Engineer: The target is a restriction endonuclease type IV Mrr domain-containing protein from Pyrobaculum, possibly just one domain of it.

Target sequence: MCIREIAVKSFLEGDKSSAECLTALGILDRGEPLTRSYVLYKALKMGIPVSSYIKKLNWYEFEEYIRYVFSEYGFNTSSNVRLECDGGAEFDIIAWSREVAFVIEAKKWKGGGRWAEVAQRHLKKVARCVGKLLAFSPSIVPIVVTSTDASLISSGVAVVPAWKIGSFLASFNDFKNQVAVFR

Starting minibinder: MKYKKTTEEIDGSLIIDAELTDENGRKYTVEFVFDDDGINIYLSENQSEEQVDVFADILPEALADSN

A model of the two together, with the target as the first chain:
Amino acid sequence: MCIREIAVKSFLEGDKSSAECLTALGILDRGEPLTRSYVLYKALKMGIPVSSYIKKLNWYEFEEYIRYVFSEYGFNTSSNVRLECDGGAEFDIIAWSREVAFVIEAKKWKGGGRWAEVAQRHLKKVARCVGKLLAFSPSIVPIVVTSTDASLISSGVAVVPAWKIGSFLASFNDFKNQVAVFR
Amino acid sequence: MKYKKTTEEIDGSLIIDAELTDENGRKYTVEFVFDDDGINIYLSENQSEEQVDVFADILPEALADSN
């Protein structure tokens, strides 16, 4: 017998035989990716607690998960974007719409916030490349997405837990006056 | 790097303009507009790392002034 939370947890913990249950329960459609990132993204949408599993993703899986979440909210996404601004720069993820591009620094850390330093460093990198970044959208918003519980705004840069991206996007208009927007 | 800064308040929006001059006399601008739509930042194109460092020094002052 297939049970939703058990099938999801078993798959995320490495029991690939649970994939048949994920399909039988309608959590995955046939042909959808059988990856931890995609299953974790689907679990998030179902309201299953995901934070402990997000913390266990490797760097590639973490970025892939972030892209899935932003795509759900209508954003185009690209990773490891190299831009030819002065000195060159590479950005972990750019998630953009016609109106805004979020430039995302993806940070997997176990603890301890040097978030002010991370935020300022990311802000500076975005500022240096703003001329190239404006090709994506007329408004450029630097953010940091983390695998920790850290949630704050530092130097105008929002630091957002990866399991709270949806809440961040839904409430953005309520706090956007505190967020750096390059135009 | 040297810079000049001016600050204005217009209709509840705080506007901070800075002009940066490098040692060769080239000029670069940054403008902060604090309004309901954000901490809006307008930069001249292709900022160098030095100019970005000056921008980063100005931002904390601008945030303090906005309070």

Analyst: All structures here are computed, and so is every verdict on whether binding rises, falls or holds; nothing is measured.

Engineer: Round one is E49D, in the binder's first helix, where the glutamate grazes target R128. What happens?

Analyst: It ranks better and becomes the incumbent. D49 sits near target D86, a like charge, so the contacts don't explain the gain.

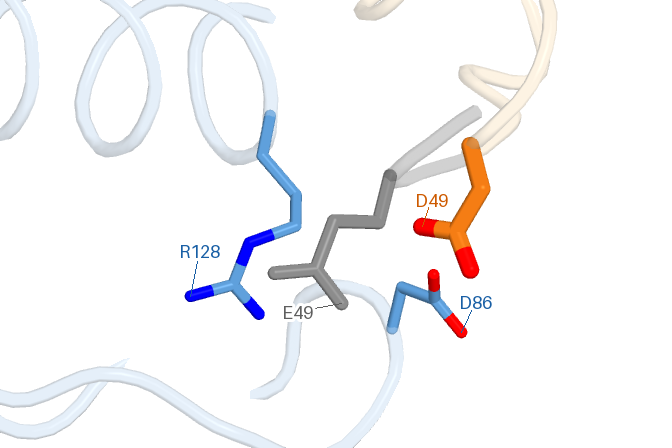
E49D near target D86 and R128, with the old side chain gray, the new one orange and target residues blue. In every panel, a dashed line is a polar contact in that particular model; the description keeps to bonds found in a majority of the models.

Engineer: Next is G38A/N40D/D49E/L63E. Binder G38 brushes target K176, N177, V179 and V181, N40 hydrogen-bonds to target R183, D49 neighbors target D86, and L63 skims target S155.

Analyst: This falls far behind in the prediction, with no reliable placement of the binder. Reversing the earlier gain may contribute, but four simultaneous mutations obscure the cause.

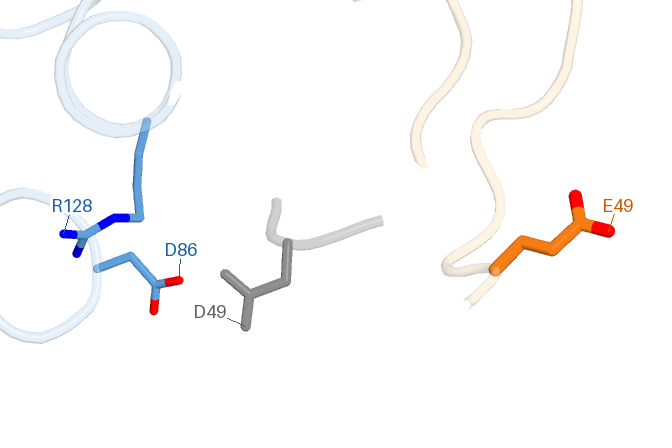
D49E, laid onto the incumbent's pose, with target D86 and R128.

Engineer: What about F55M/L59R, both in the helix? F55 rests against target L123, A127 and F182, while L59 lightly touches target L123 and S155.

Analyst: It ranks far worse, and its position on the target is uncertain. Arginine's charge may be unwelcome beside that nonpolar patch, though neither mutation is isolated.

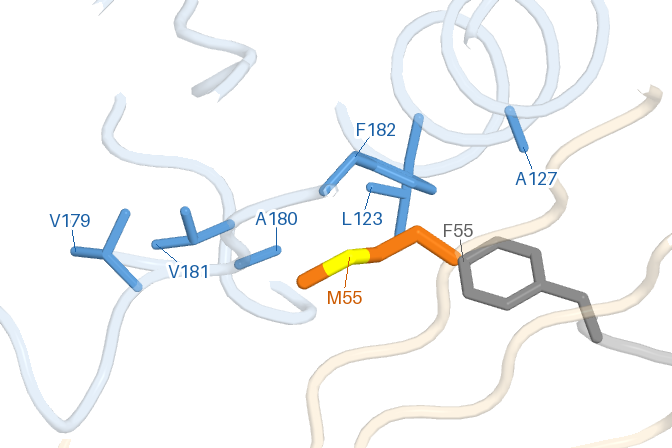
F55M, laid onto the incumbent's pose, with target L123, A127 and V179 to F182.

Engineer: Now D37W/I41M/Y42Q/F55L. D37 has a backbone hydrogen bond to target R183. I41, in the binder's fourth strand, pairs its backbone with target V181 and R183 and contacts A180 and F182. Y42 lies against target R183, and F55 against the same nonpolar patch.

Analyst: It is expected to hurt badly, and no dependable complex emerges. Replacing I41 and Y42, both good strand formers, may unsettle the pairing with the target.

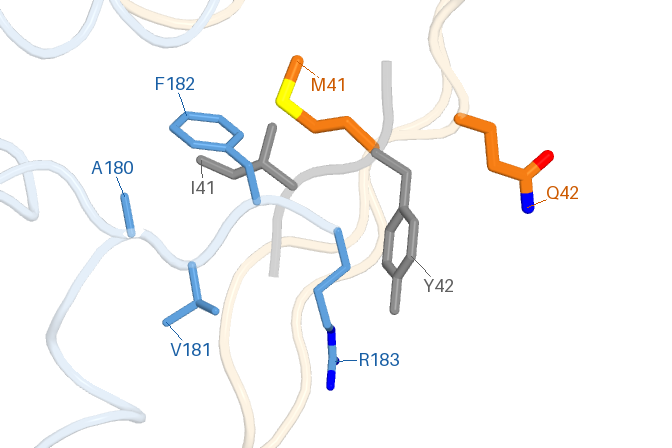
I41M and Y42Q with target A180, V181, F182 and R183.

Engineer: And L43W/V52D? Loop residue L43 contacts target A127, V130 and F182; helical V52 sits against target K124, A127 and R128.

Analyst: Far behind in the prediction, again without a trustworthy arrangement. Tryptophan could be too bulky, and aspartate could be costly to bury against target A127.

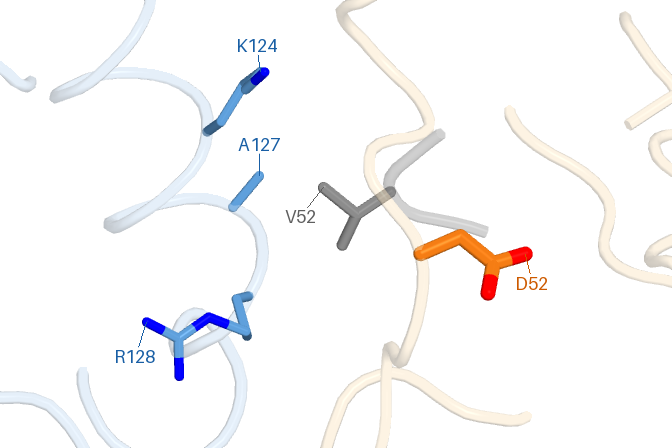
V52D with target K124, A127 and R128.

Engineer: Take D37E/V52D, then. D37 has its backbone bond to target R183, and V52 the same three partners.

Analyst: The modelled interface deteriorates, though less severely. E37 keeps its bond and adds a salt bridge to target K176, but D52 retains only target K124. Binder I41 also loses target A180, and A56 loses K124. Despite the positive charges nearby, position 52 probably needs a nonpolar group to cover A127 and the lysine and arginine stems.

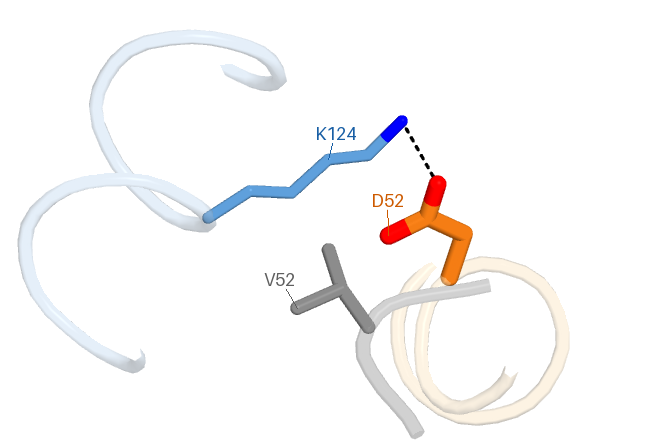
V52D beside target K124, with the old binder laid onto the new pose.

Engineer: How does I39S/D49N fare? Strand residue I39 leans on target Q178 and V179, with backbone bonds to V179 and V181. D49 is still near target D86.

Analyst: Far worse in the ranking, with no convincing docking. Serine can make the same backbone bonds, but lacks isoleucine's nonpolar bulk and strand preference. That is a plausible cause, though the lost charge at 49 could also matter.

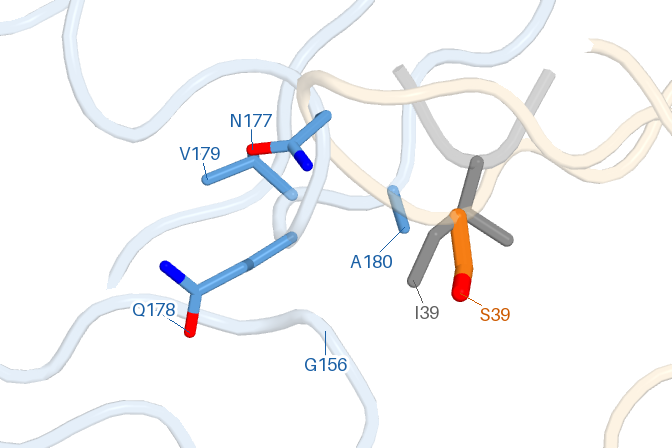
I39S, laid onto the incumbent's pose, with target G156 and N177 to A180.

Engineer: Next, N40S/Q51V/A56V/P60D. N40 bonds to and lies against target R183, and A56 touches target K124. Q51 and P60, in the helix, have no consistent target partners.

Analyst: This comes out ahead in the prediction, and all four join the incumbent. S40 keeps the hydrogen bond, and V51 stays off the target. V56 reaches target Q120, L123 and K124, while D60 hydrogen-bonds to target Q120 and S155. Binder D49 gains a salt bridge to target R128 and D53 settles against K124, although I41 loses target A180 and F55 loses L123 and A127. Fuller packing and new polar bonds probably help, but the credit can't be divided.

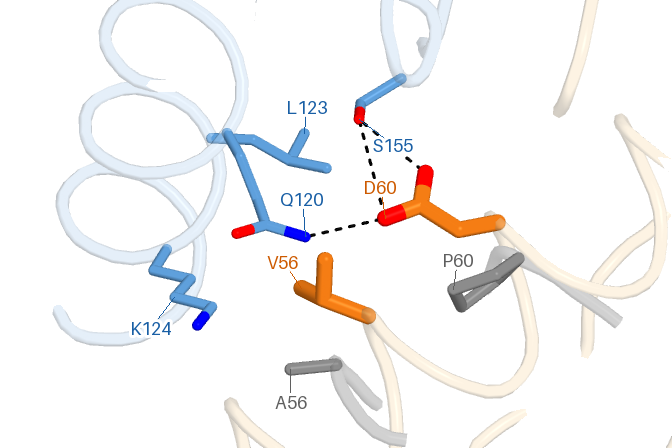
A56V and P60D with target Q120, L123, K124 and S155.

Engineer: What of Y42V/L63K? Y42 lies along target R183, and L63 against target S155.

Analyst: The modelled interface deteriorates sharply. V42 hardly reaches target R183, and binder D37 loses its bond to that arginine. K63 hydrogen-bonds to the backbone of target Q178 instead of resting on S155. One new bond apparently can't replace the lost packing.

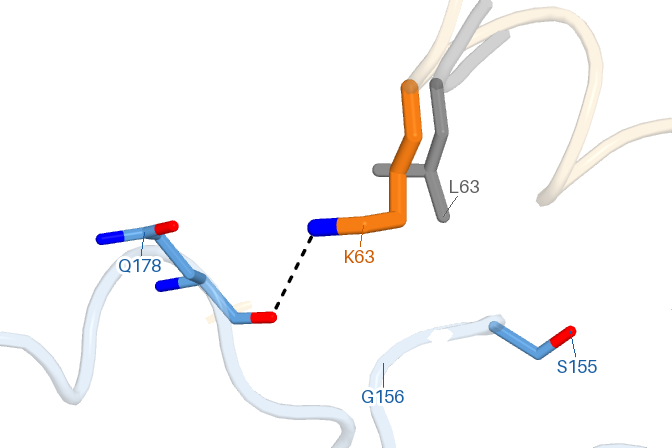
L63K with target S155, G156 and Q178.

Engineer: Now G38A/L43R/V52A/L59Y. G38 brushes target K176, N177 and V179, and L43 contacts target A127 and F182. V52 covers target K124, A127 and R128, and L59 skims target L123 and S155.

Analyst: It ranks far worse. There are gains: A38 meets target V181, I39 meets N177, and Y59 meets L123, S155 and G156. But R43 trades its partners for target V130, A52 loses K124, and D37 loses its R183 bond. Thinner nonpolar cover from 43 and 52 may outweigh the additions.

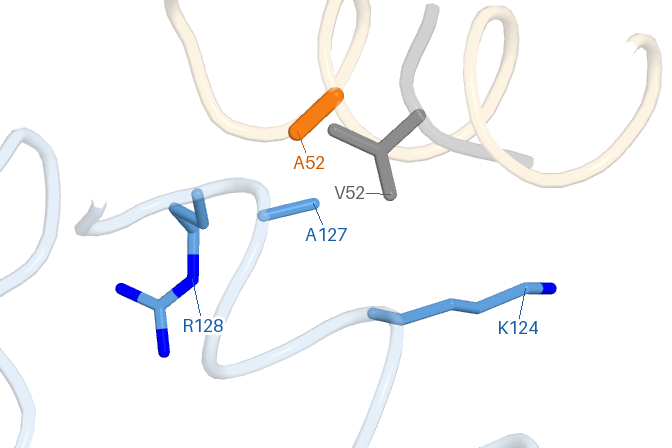
V52A with target K124, A127 and R128.

Engineer: And Q47K/L59I? Loop residue Q47 grazes target D86 and A127, and L59 still skims target L123 and S155.

Analyst: Expect it to hurt considerably. K47 finds no lasting partner, and I59 contacts target S155. Binder F55 regains target A127 and F182, but L43 loses A127, V56 loses L123, and D60 loses its Q120 bond. The branched isoleucine may shift the helix, or lysine may be repelled by this basic face.

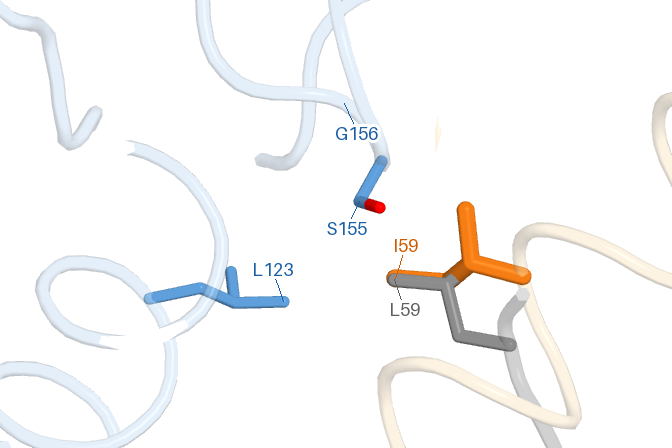
L59I with target L123, S155 and G156.

Engineer: How about D35S/F55M? Loop residue D35 just reaches target N177, and F55 has no stable target contact in the incumbent.

Analyst: The modelled interface improves, and both are kept. M55 nestles against target L123, A127 and F182, while S35 remains marginal and binder D53 stops packing against target K124. Flexible methionine may fit this patch better than a rigid ring. That also points suspicion at L59R in round three, although the background has changed.

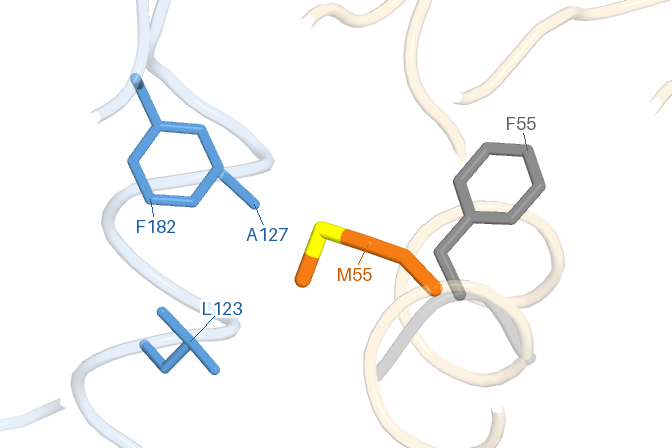
F55M with target L123, A127 and F182.

Engineer: Next is Y42H/V52A/D53S/M55E. Y42 rests on target R183, V52 on K124, A127 and R128, and M55 on L123, A127 and F182. D53 forms a salt bridge with target K124.

Analyst: It comes out far behind, and the prediction can't settle on a binding position. Shrinking 52, removing the salt bridge and putting a charge into the nonpolar patch could each contribute.

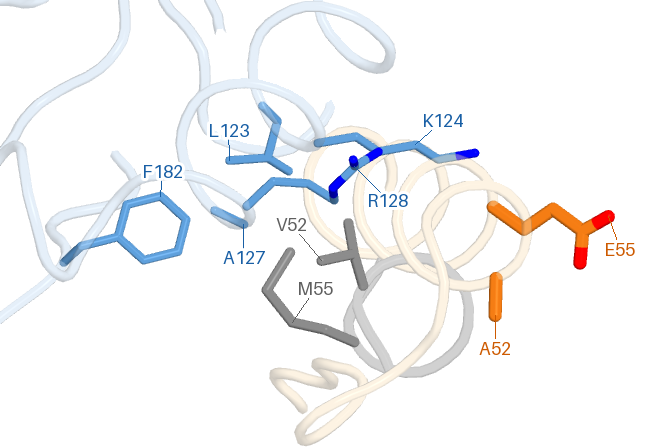
M55E and V52A, laid onto the incumbent's pose, with target L123, K124, A127, R128 and F182.

Engineer: What does V52I do alone, at that site against target K124, A127 and R128?

Analyst: The ranking is essentially unchanged, so the incumbent keeps valine. Isoleucine touches the same residues, suggesting that the extra carbon is tolerated but adds little.

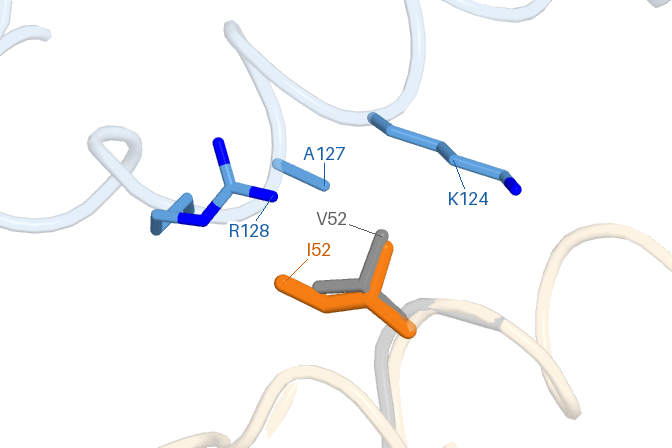
V52I with target K124, A127 and R128.

Engineer: And S44P/L63I? Loop residue S44 has no regular target contact, and L63 sits against target S155.

Analyst: It ranks better, and both are carried forward. P44 stays off the target, and I63 keeps the S155 contact. Binder L43 and Q47 now lie against target V130, and Q47 hydrogen-bonds to the backbone of target G131, while M55 loses L123 and A127. Proline may hold the loop in a useful shape, though its effect isn't isolated.

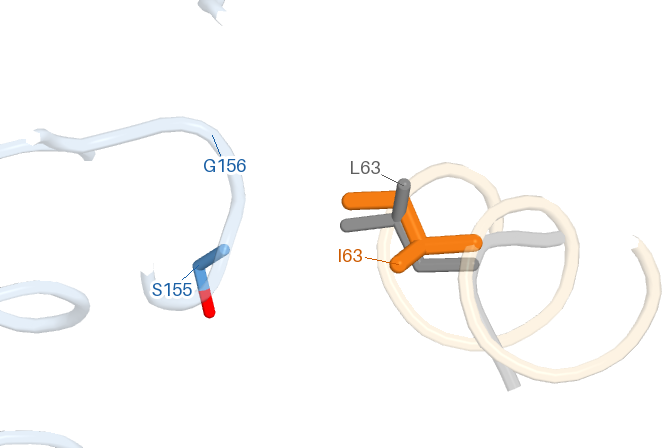
L63I with target S155 and G156.

Engineer: Which design is best overall?

Analyst: That one, which ranks far better than the start and has a confidently predicted interface. It carries D35S/N40S/S44P/E49D/Q51V/F55M/A56V/P60D/L63I.

Final sequence: MKYKKTTEEIDGSLIIDAELTDENGRKYTVEFVFSDDGISIYLPENQSDEVVDVMVDILDEAIADSN

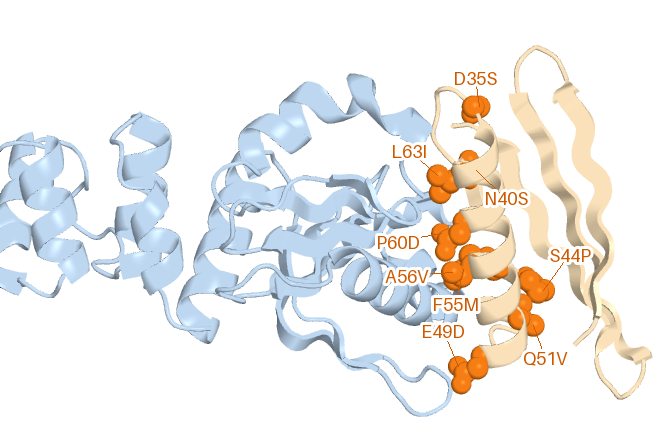
The whole final complex, with the target pale blue, the binder pale orange and side chains that differ from the start as orange spheres.

Engineer: So what does this target want from a binder?

Analyst: The predictions favor a strand that pairs with target V179 to R183, using isoleucines at binder 39 and 41, with a small hydrogen-bonding residue at 40 and tyrosine at 42 beside R183. They favor moderately sized nonpolar side chains at binder 43, 52, 55 and 56, covering target F182 and the helical face from Q120 to V130, and another at 63 against target S155. Around these, aspartates at binder 49 and 53 pair with target R128 and K124, D60 bonds to Q120 and S155, and Q47 reaches the G131 backbone.

Designs with charges at binder 43, 52, 55, 59 or 63, alanine at 52, or substitutions at 39, 41 or 42 all rank worse. Those mutations always come in groups, so they are cautions rather than individual verdicts.